Researcher: Which surface of the target, a UPF0033 domain-containing protein, does this nanobody cover?

The target sequence: MVKINALKGQKIIFDEFKTNCGDLMAEQKIDVKGETCPVPLVEARKALRKAAPGDIVEIEGTHPASKKEIPMAVEALGLELVDIQEKNGIWTIKIRK

The starting nanobody: QVKLQQSGGGLVQPGGSLRLSCAASESISKFNALGWYRQAPGNQRELVATIYSSGVLDYADSVKGRFTISRDNAKNTVYLQMNNLEPGDTAVYYCNLAEMDEDFNPEEYWGQGTQVTVSS

In silico complex, binder last:
Amino acid sequence: MVKINALKGQKIIFDEFKTNCGDLMAEQKIDVKGETCPVPLVEARKALRKAAPGDIVEIEGTHPASKKEIPMAVEALGLELVDIQEKNGIWTIKIRK
Amino acid sequence: QVKLQQSGGGLVQPGGSLRLSCAASESISKFNALGWYRQAPGNQRELVATIYSSGVLDYADSVKGRFTISRDNAKNTVYLQMNNLEPGDTAVYYCNLAEMDEDFNPEEYWGQGTQVTVSS
């Protein structure tokens, strides 16, 4: 009786730890294609506020000015700018919280 | 005020090389973004290359593999090495140093511009 409850409790805690550790690497994708200032930067900041430390926020857009402003804001916040890429007029910025 | 002095540029034949320099009046290590832009007659100013303080690079597709942005923090200078130049690279080139303050206000500093002409 007691051992059954203790084993179940330990299993639940272990699964919660693994689930929580897996969620530390969560990734959010934000689509701001076709949007112009200030929407891309506002949506990026909103996503970064909601993200947990270690999460990846990936933002996809088309506005040239925002392609520069978002990385600069990321660095000003002390966050990690992981990568910037562009293909067919669509840029992608990857940020770690 | 940060002051930027550009040098380099000039007339070159297609396939040639040039190196542009942009010297700052103070430390460049404080800036979030260091970059080069260009403007051809009748066109809007466009990005050529940016290096962020993280080391992340962003090149225009038209110059990838031919142009290299670099920095020398000891000399407070940003460089653009331009190889295999094409007539389409003809433009006035501007260096740009940018920082974002704690209130997320961008401050940008521009060089005076350097003419690059690639003629057949």

Modeller: It covers a helical face and a neighbouring strand. The target's helices present R45, K67, K68, P71, M72, A73, E75, A76 and L77, with L81 and I84 on the strand. Numbering is sequential along each chain, not by an antibody scheme. The structures and binding effects are plausible, but all are computed rather than measured.

Researcher: With the starting nanobody as our working design, give a verdict on Y59F+P106Y: tighter, looser or the same?

Modeller: Tighter, as predicted, so this becomes the working design. In CDR3, proline 106 only grazes target M72, whereas tyrosine rests against it and hydrogen-bonds to target K68. Position 59, in CDR2, has no lasting contact either way. That points to the new tyrosine, though the edits are not separated.

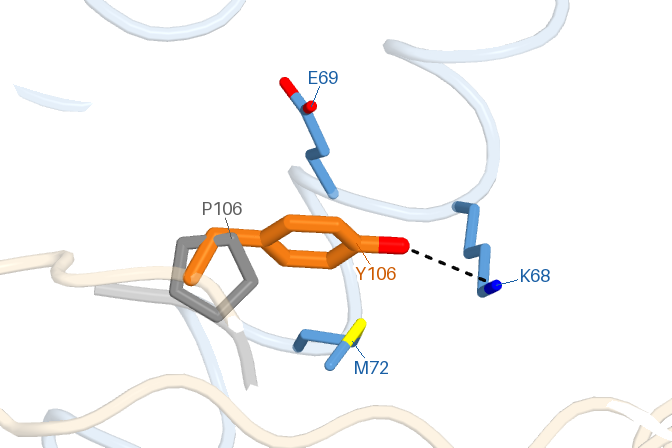
P106Y beside target K68, E69 and M72, with the old side chain gray, the new one orange and target residues blue. These views use one predicted model apiece and draw its polar contacts as dashes; the text follows the consensus of the predictions, so the two can differ.

Researcher: Would Y52F+S53T bind better or worse than the working design?

Modeller: Neither; predicted binding is about the same, and the edits are dropped. In CDR2, either ring at 52 lies against target P71, M72, L81 and I84, and threonine repeats serine's backbone and side-chain hydrogen bonds to target E75.

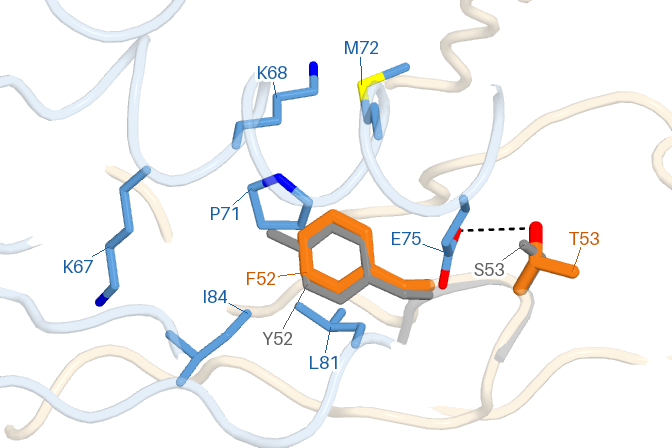
Y52F+S53T near target P71, M72, E75, L81 and I84.

Researcher: Is A98P+D101E predicted to strengthen or weaken binding?

Modeller: Predicted to weaken it greatly. In CDR3, A98 sits against target M72 and D101 brushes target A76. The variant has no reliable placement, so its contacts are unknown. Proline may distort the loop backbone.

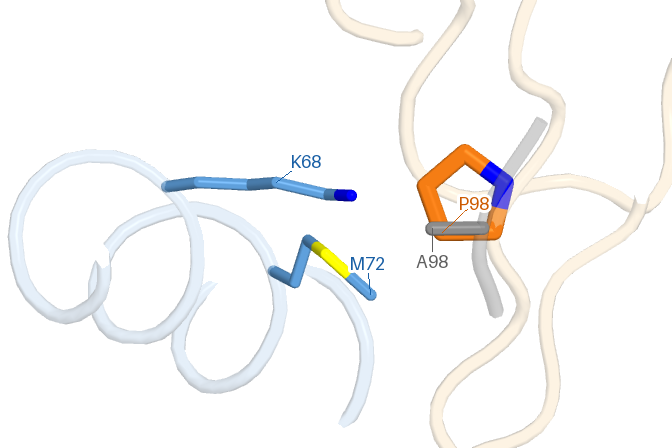
A98P beside target K68 and M72.

Researcher: Your verdict on D58S+A98M?

Modeller: Much looser, by prediction. In CDR2, serine swaps a salt bridge with target K67 for a hydrogen bond and touches target I84, while binder F59, D61 and K64 find new contacts, one between like charges. Methionine 98 reaches target K68 and M72, but binder Y106 loses both and binder E108 loses its salt bridge to that lysine. The longer side chain may crowd them out.

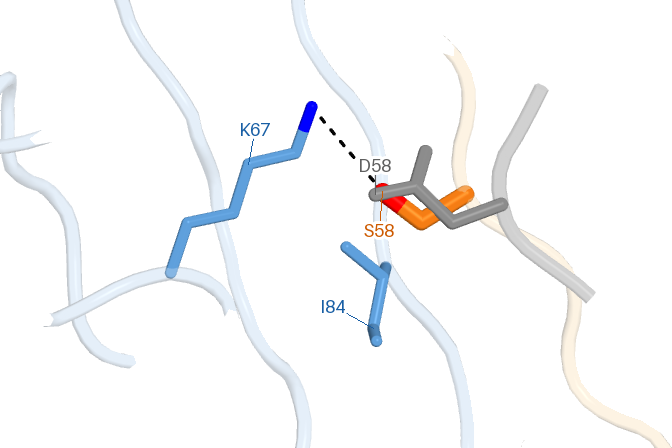
D58S beside target K67 and I84.

Researcher: Would A33L+M100R bind better or worse?

Modeller: Far worse, as modelled, with no trustworthy bound arrangement. A33 in CDR1 touches target M72, and M100 in CDR3 covers target E69, M72 and A73. Extra bulk and charge may fit poorly around the target's methionine.

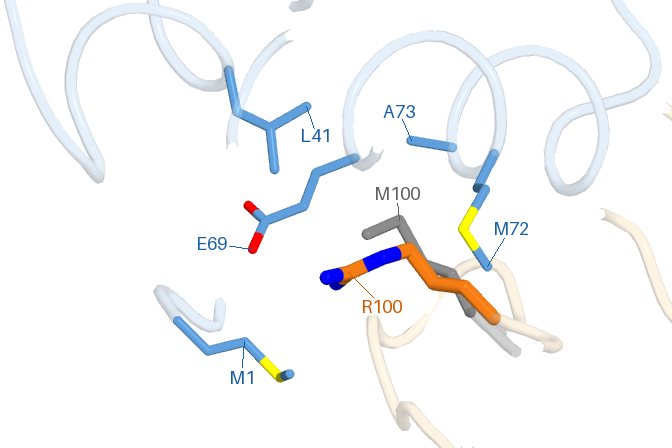
M100R near target L41, E69, M72 and A73.

Researcher: Should Y52F+F59Y+A98G strengthen or weaken binding?

Modeller: It is predicted to weaken it. The ring at 52 keeps its partners and position 59 still has none, but glycine 98 scarcely reaches target M72. Losing alanine's methyl group is the likeliest cost.

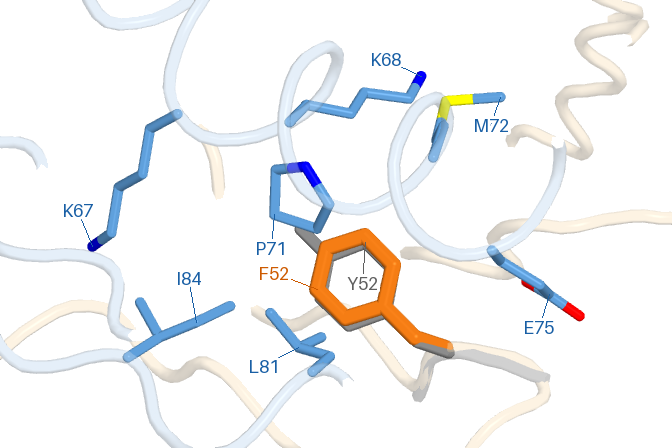
Y52F among target P71, M72, L81 and I84.

Researcher: Tighter, looser or the same for Y52F+D58S?

Modeller: Tighter in the prediction, and both edits join the working design. F52 keeps the same hydrophobic contacts. S58 gives up the salt bridge to target K67 and settles against target I84, while the backbone of binder F59 bonds to that lysine. Perhaps the smaller residue lets the backbone approach. D58S also appears in the poor A98M variant, which casts more suspicion on that methionine.

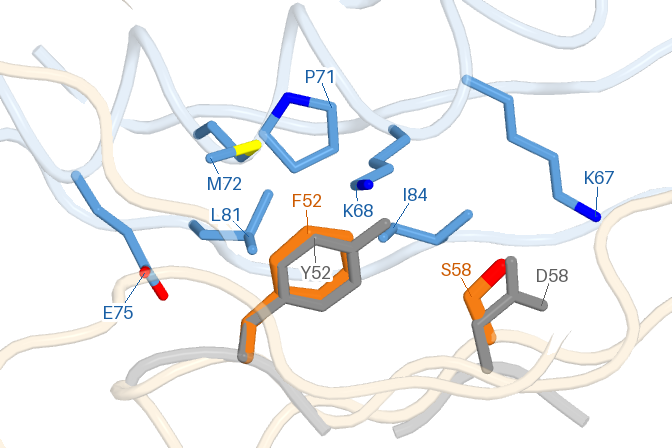
Y52F+D58S near target K67, P71, M72, L81 and I84.

Researcher: Would F31Y+S53F+D101V bind better or worse than that?

Modeller: Better, as computed, so all three are carried forward. F53 keeps only the backbone bond to target E75, and neither Y31 in CDR1 nor V101 holds a stable contact. Elsewhere, binder F52 gains target K68, binder D61 gains target E86, and binder M100 loses target A73. Binder Y106 moves its hydrogen bond from target K68 to E69. The edited residues' own contacts don't explain the gain.

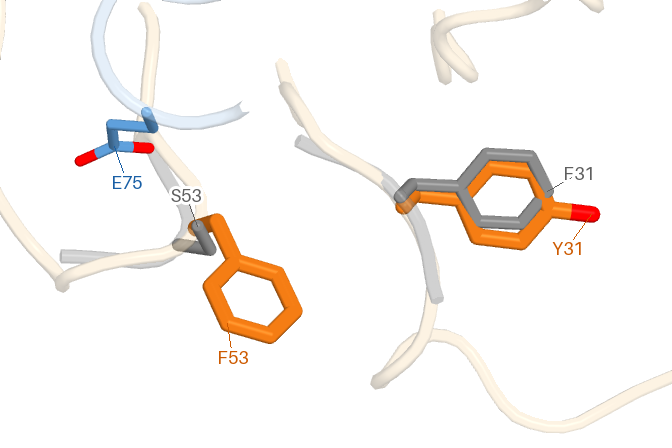
S53F and F31Y, shown with target E75.

Researcher: Is S54G+S58D+E108D expected to strengthen or weaken binding?

Modeller: Expected to weaken it sharply. Glycine 54, in CDR2, loses the side-chain bond to target E75. D58 restores the salt bridge to target K67, but binder F59 loses its backbone bond there, and binder D61 lets go of target E86 and N88. In CDR3, D108 still pairs with target K68. The added salt bridge apparently cannot offset the losses.

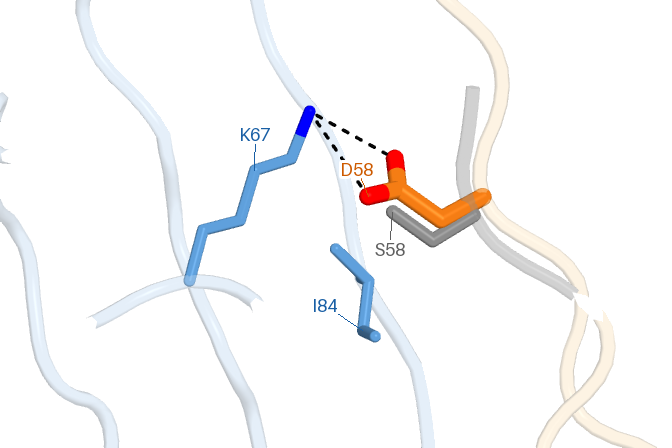
S58D beside target K67 and I84.

Researcher: What is the verdict on A98G+M100R?

Modeller: Much looser predicted binding. Glycine hardly meets target M72, arginine leaves it while keeping target A76, and binder N32 loses it too. Uncovering that hydrophobic side chain is probably the cost.

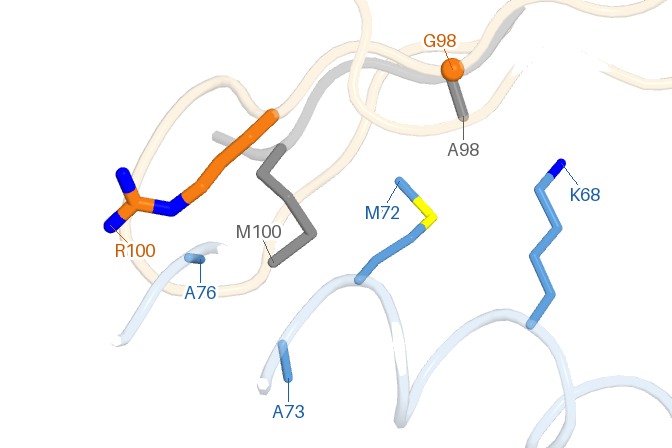
A98G+M100R near target K68, M72, A73 and A76.

Researcher: Would S54Y+V56L+F104Y do better or worse?

Modeller: Far worse, by prediction. In the working design, S54 bonds to target E75, V56 in CDR2 meets target L81 and I84, and F104 in CDR3 lies against target R45, A73 and L77. Every edit adds bulk that may not fit, but the variant cannot be placed reliably enough to tell.

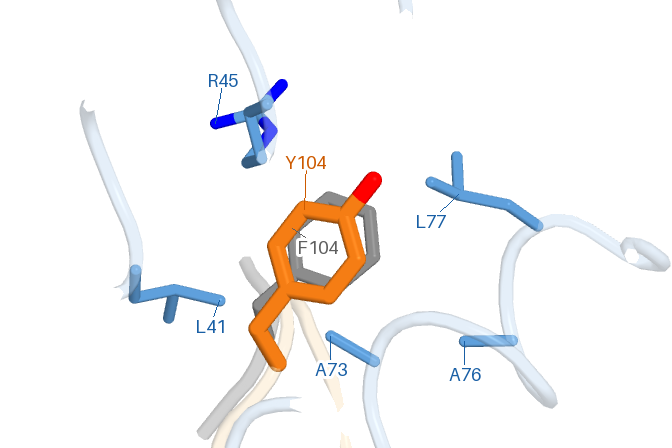
F104Y among target L41, R45, A73, A76 and L77.

Researcher: Does V56L+A98G strengthen or weaken predicted binding?

Modeller: It is predicted to weaken it greatly. Leucine keeps target L81 and I84 and adds target D83, while glycine again nearly loses target M72. The missing methyl is a recurring suspect, though leucine may also sit awkwardly beside an acid.

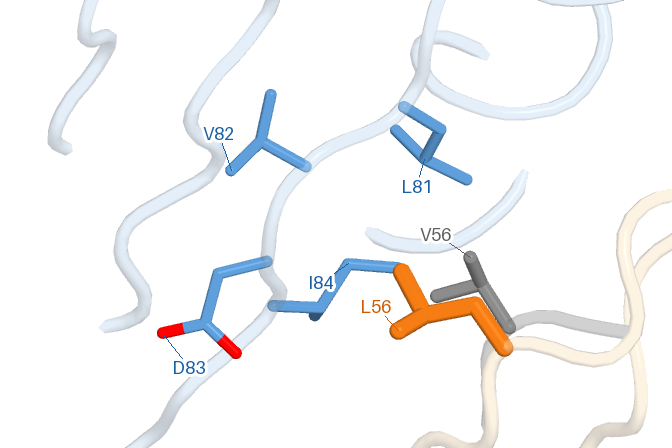
V56L beside target L81, V82, D83 and I84.

Researcher: Give a verdict on S58N+Y106F.

Modeller: Much looser, as modelled. Phenylalanine still touches target E69 and M72 but lacks the hydroxyl that bonds to the glutamate. Asparagine adds a hydrogen bond to target K67, yet binder D61 loses target E86 and N88, as in the S58D variant. Either edit could be responsible.

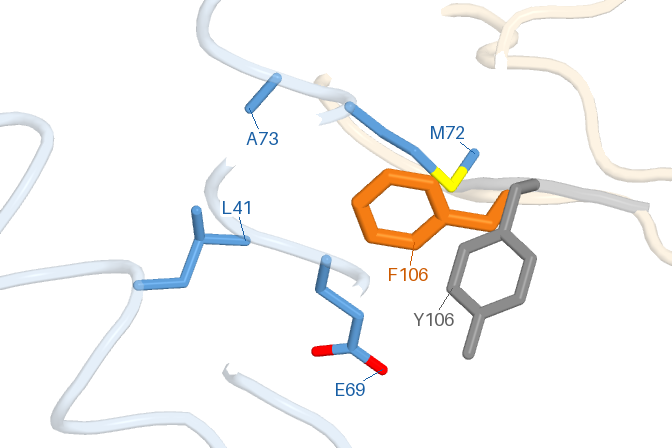
Y106F near target L41, E69, M72 and A73.

Researcher: Would F52Y+L57I+Y106W bind better or worse?

Modeller: Worse, the prediction says. Y52 adds a hydrogen bond to the backbone of target K67, and CDR2 position 57 only skims target I84 either way. Tryptophan keeps target M72 but loses target E69, which may outweigh the new bond.

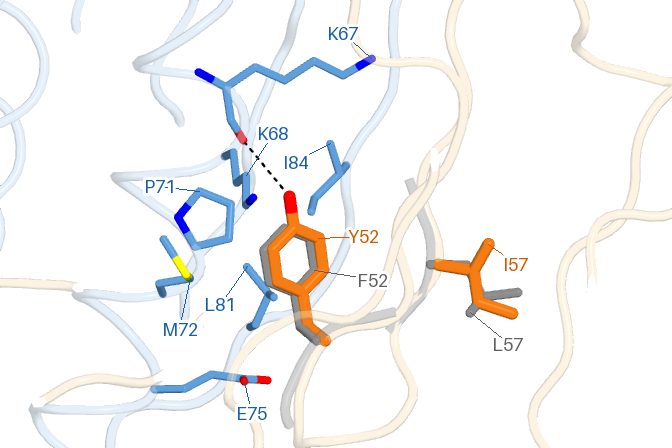
F52Y and L57I near target K67, P71, M72 and I84.

Researcher: Is F52A+M100T predicted to strengthen or weaken binding?

Modeller: Predicted to weaken it severely, leaving no dependable pose. F52 spans target K68, P71, M72, L81 and I84, and M100 covers target M72 and A76. The shorter replacements presumably cannot fill those spaces.

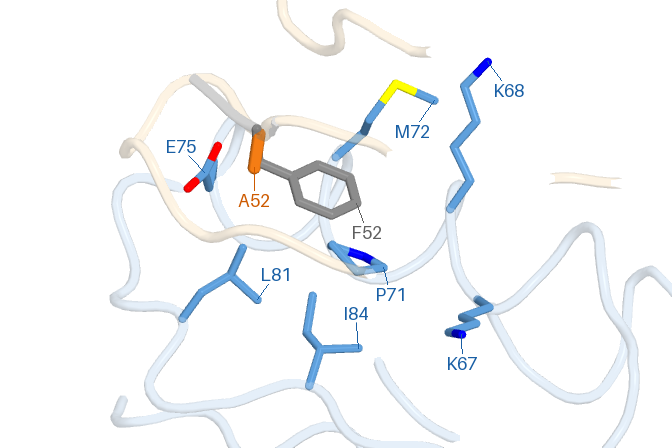
F52A, with the variant laid onto the earlier design's pose, near target P71, M72, L81 and I84.

Researcher: Tighter, looser or the same with L57G+Y106V?

Modeller: Looser, as computed. Valine touches target M72 but loses tyrosine's packing and hydrogen bond with target E69. Glycine 57, like leucine, makes only glancing contact with target I84, though it may loosen the loop. New contacts from binder K64 and M100 apparently don't compensate.

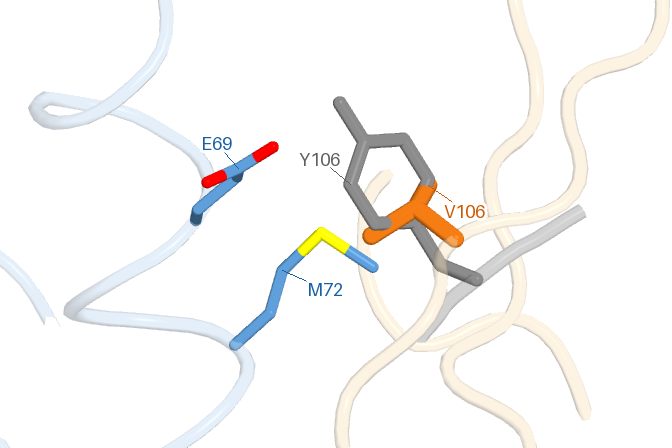
Y106V beside target E69 and M72.

Researcher: Would F104S+Y106K bind better or worse?

Modeller: Far worse in the prediction, and the binder sits differently. Serine loses the ring's hold on target R45, A73 and L77. Lysine stays on target M72 but leaves target E69 for a salt bridge with target E75. The two rings may help set CDR3's position.

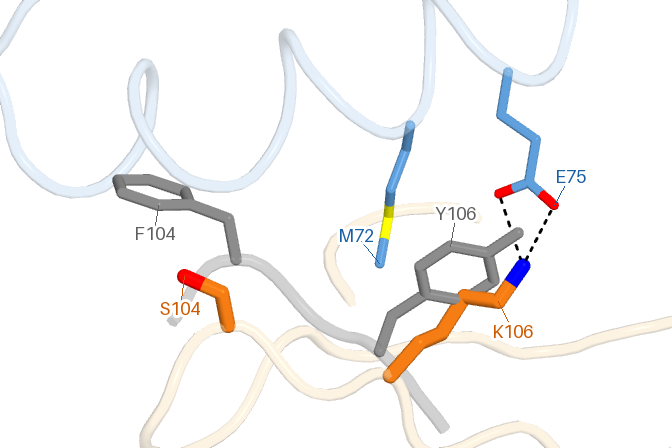
F104S+Y106K, with the old binder laid onto the new pose, near target M72 and E75.

Researcher: Should S54L+F59W strengthen or weaken binding?

Modeller: It is predicted to weaken it greatly. Leucine keeps the backbone bond to target E75 but puts hydrocarbon against the acid in place of a bonding hydroxyl. W59 keeps the backbone bond to target K67, so the contacts point more to position 54.

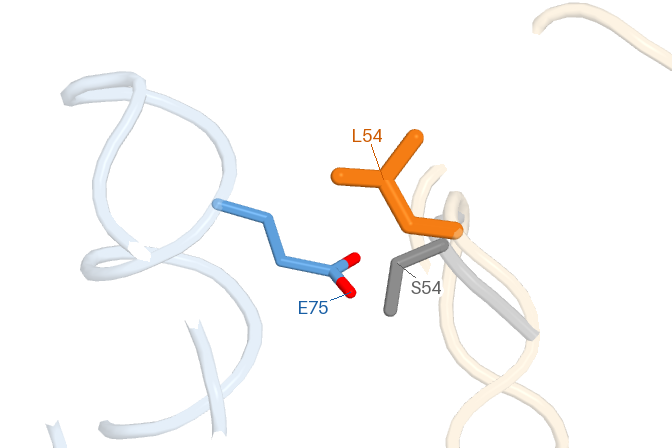
S54L beside target E75.

Researcher: Which design is best overall?

Modeller: The one carrying F31Y+Y52F+S53F+D58S+Y59F+D101V+P106Y. It is predicted to bind far better than the start, with a confidently modelled interface.

Its sequence: QVKLQQSGGGLVQPGGSLRLSCAASESISKYNALGWYRQAPGNQRELVATIFFSGVLSFADSVKGRFTISRDNAKNTVYLQMNNLEPGDTAVYYCNLAEMVEDFNYEEYWGQGTQVTVSS

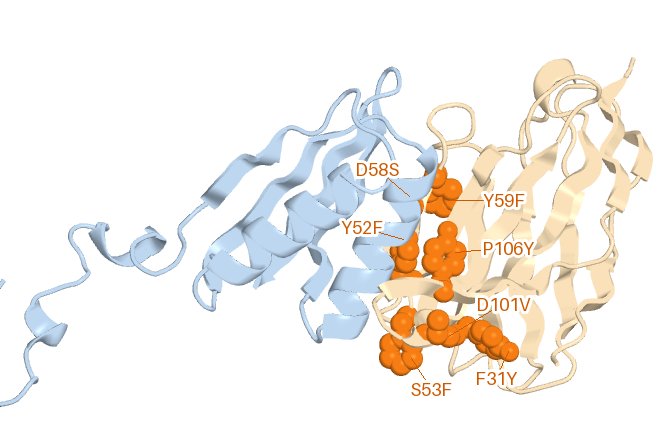
The whole final complex, with the target pale blue, the binder pale orange and side chains that differ from the start as orange spheres.

Researcher: What does this target want from a binder?

Modeller: The edits come in groups, so each preference is an inference. The predictions favor a close hydrophobic cover over target M72, here from binder N32, A33, F52, A98, M100 and Y106. That means alanine at 98, methionine at 100 and an aromatic ring at 52 reaching from helix to strand. Tyrosine suits 106, where it both packs and bonds to target E69. On the flanks, binder F104 covers target R45, A73 and L77, and binder V56 covers target L81 and I84.

Among polar contacts, they favor serine at 54 for target E75, and a small serine at 58, with the backbone of binder F59 bonding to target K67. Binder Y37, N96 and E108 hold target K68, though the first two are never varied.

They disfavor shrinking or enlarging the binder's A98, putting arginine at 100, stripping the rings from 52, 104 or 106, and removing the hydroxyls at 54 or 106. An extra salt bridge is not predicted to repay lost packing and hydrogen bonds.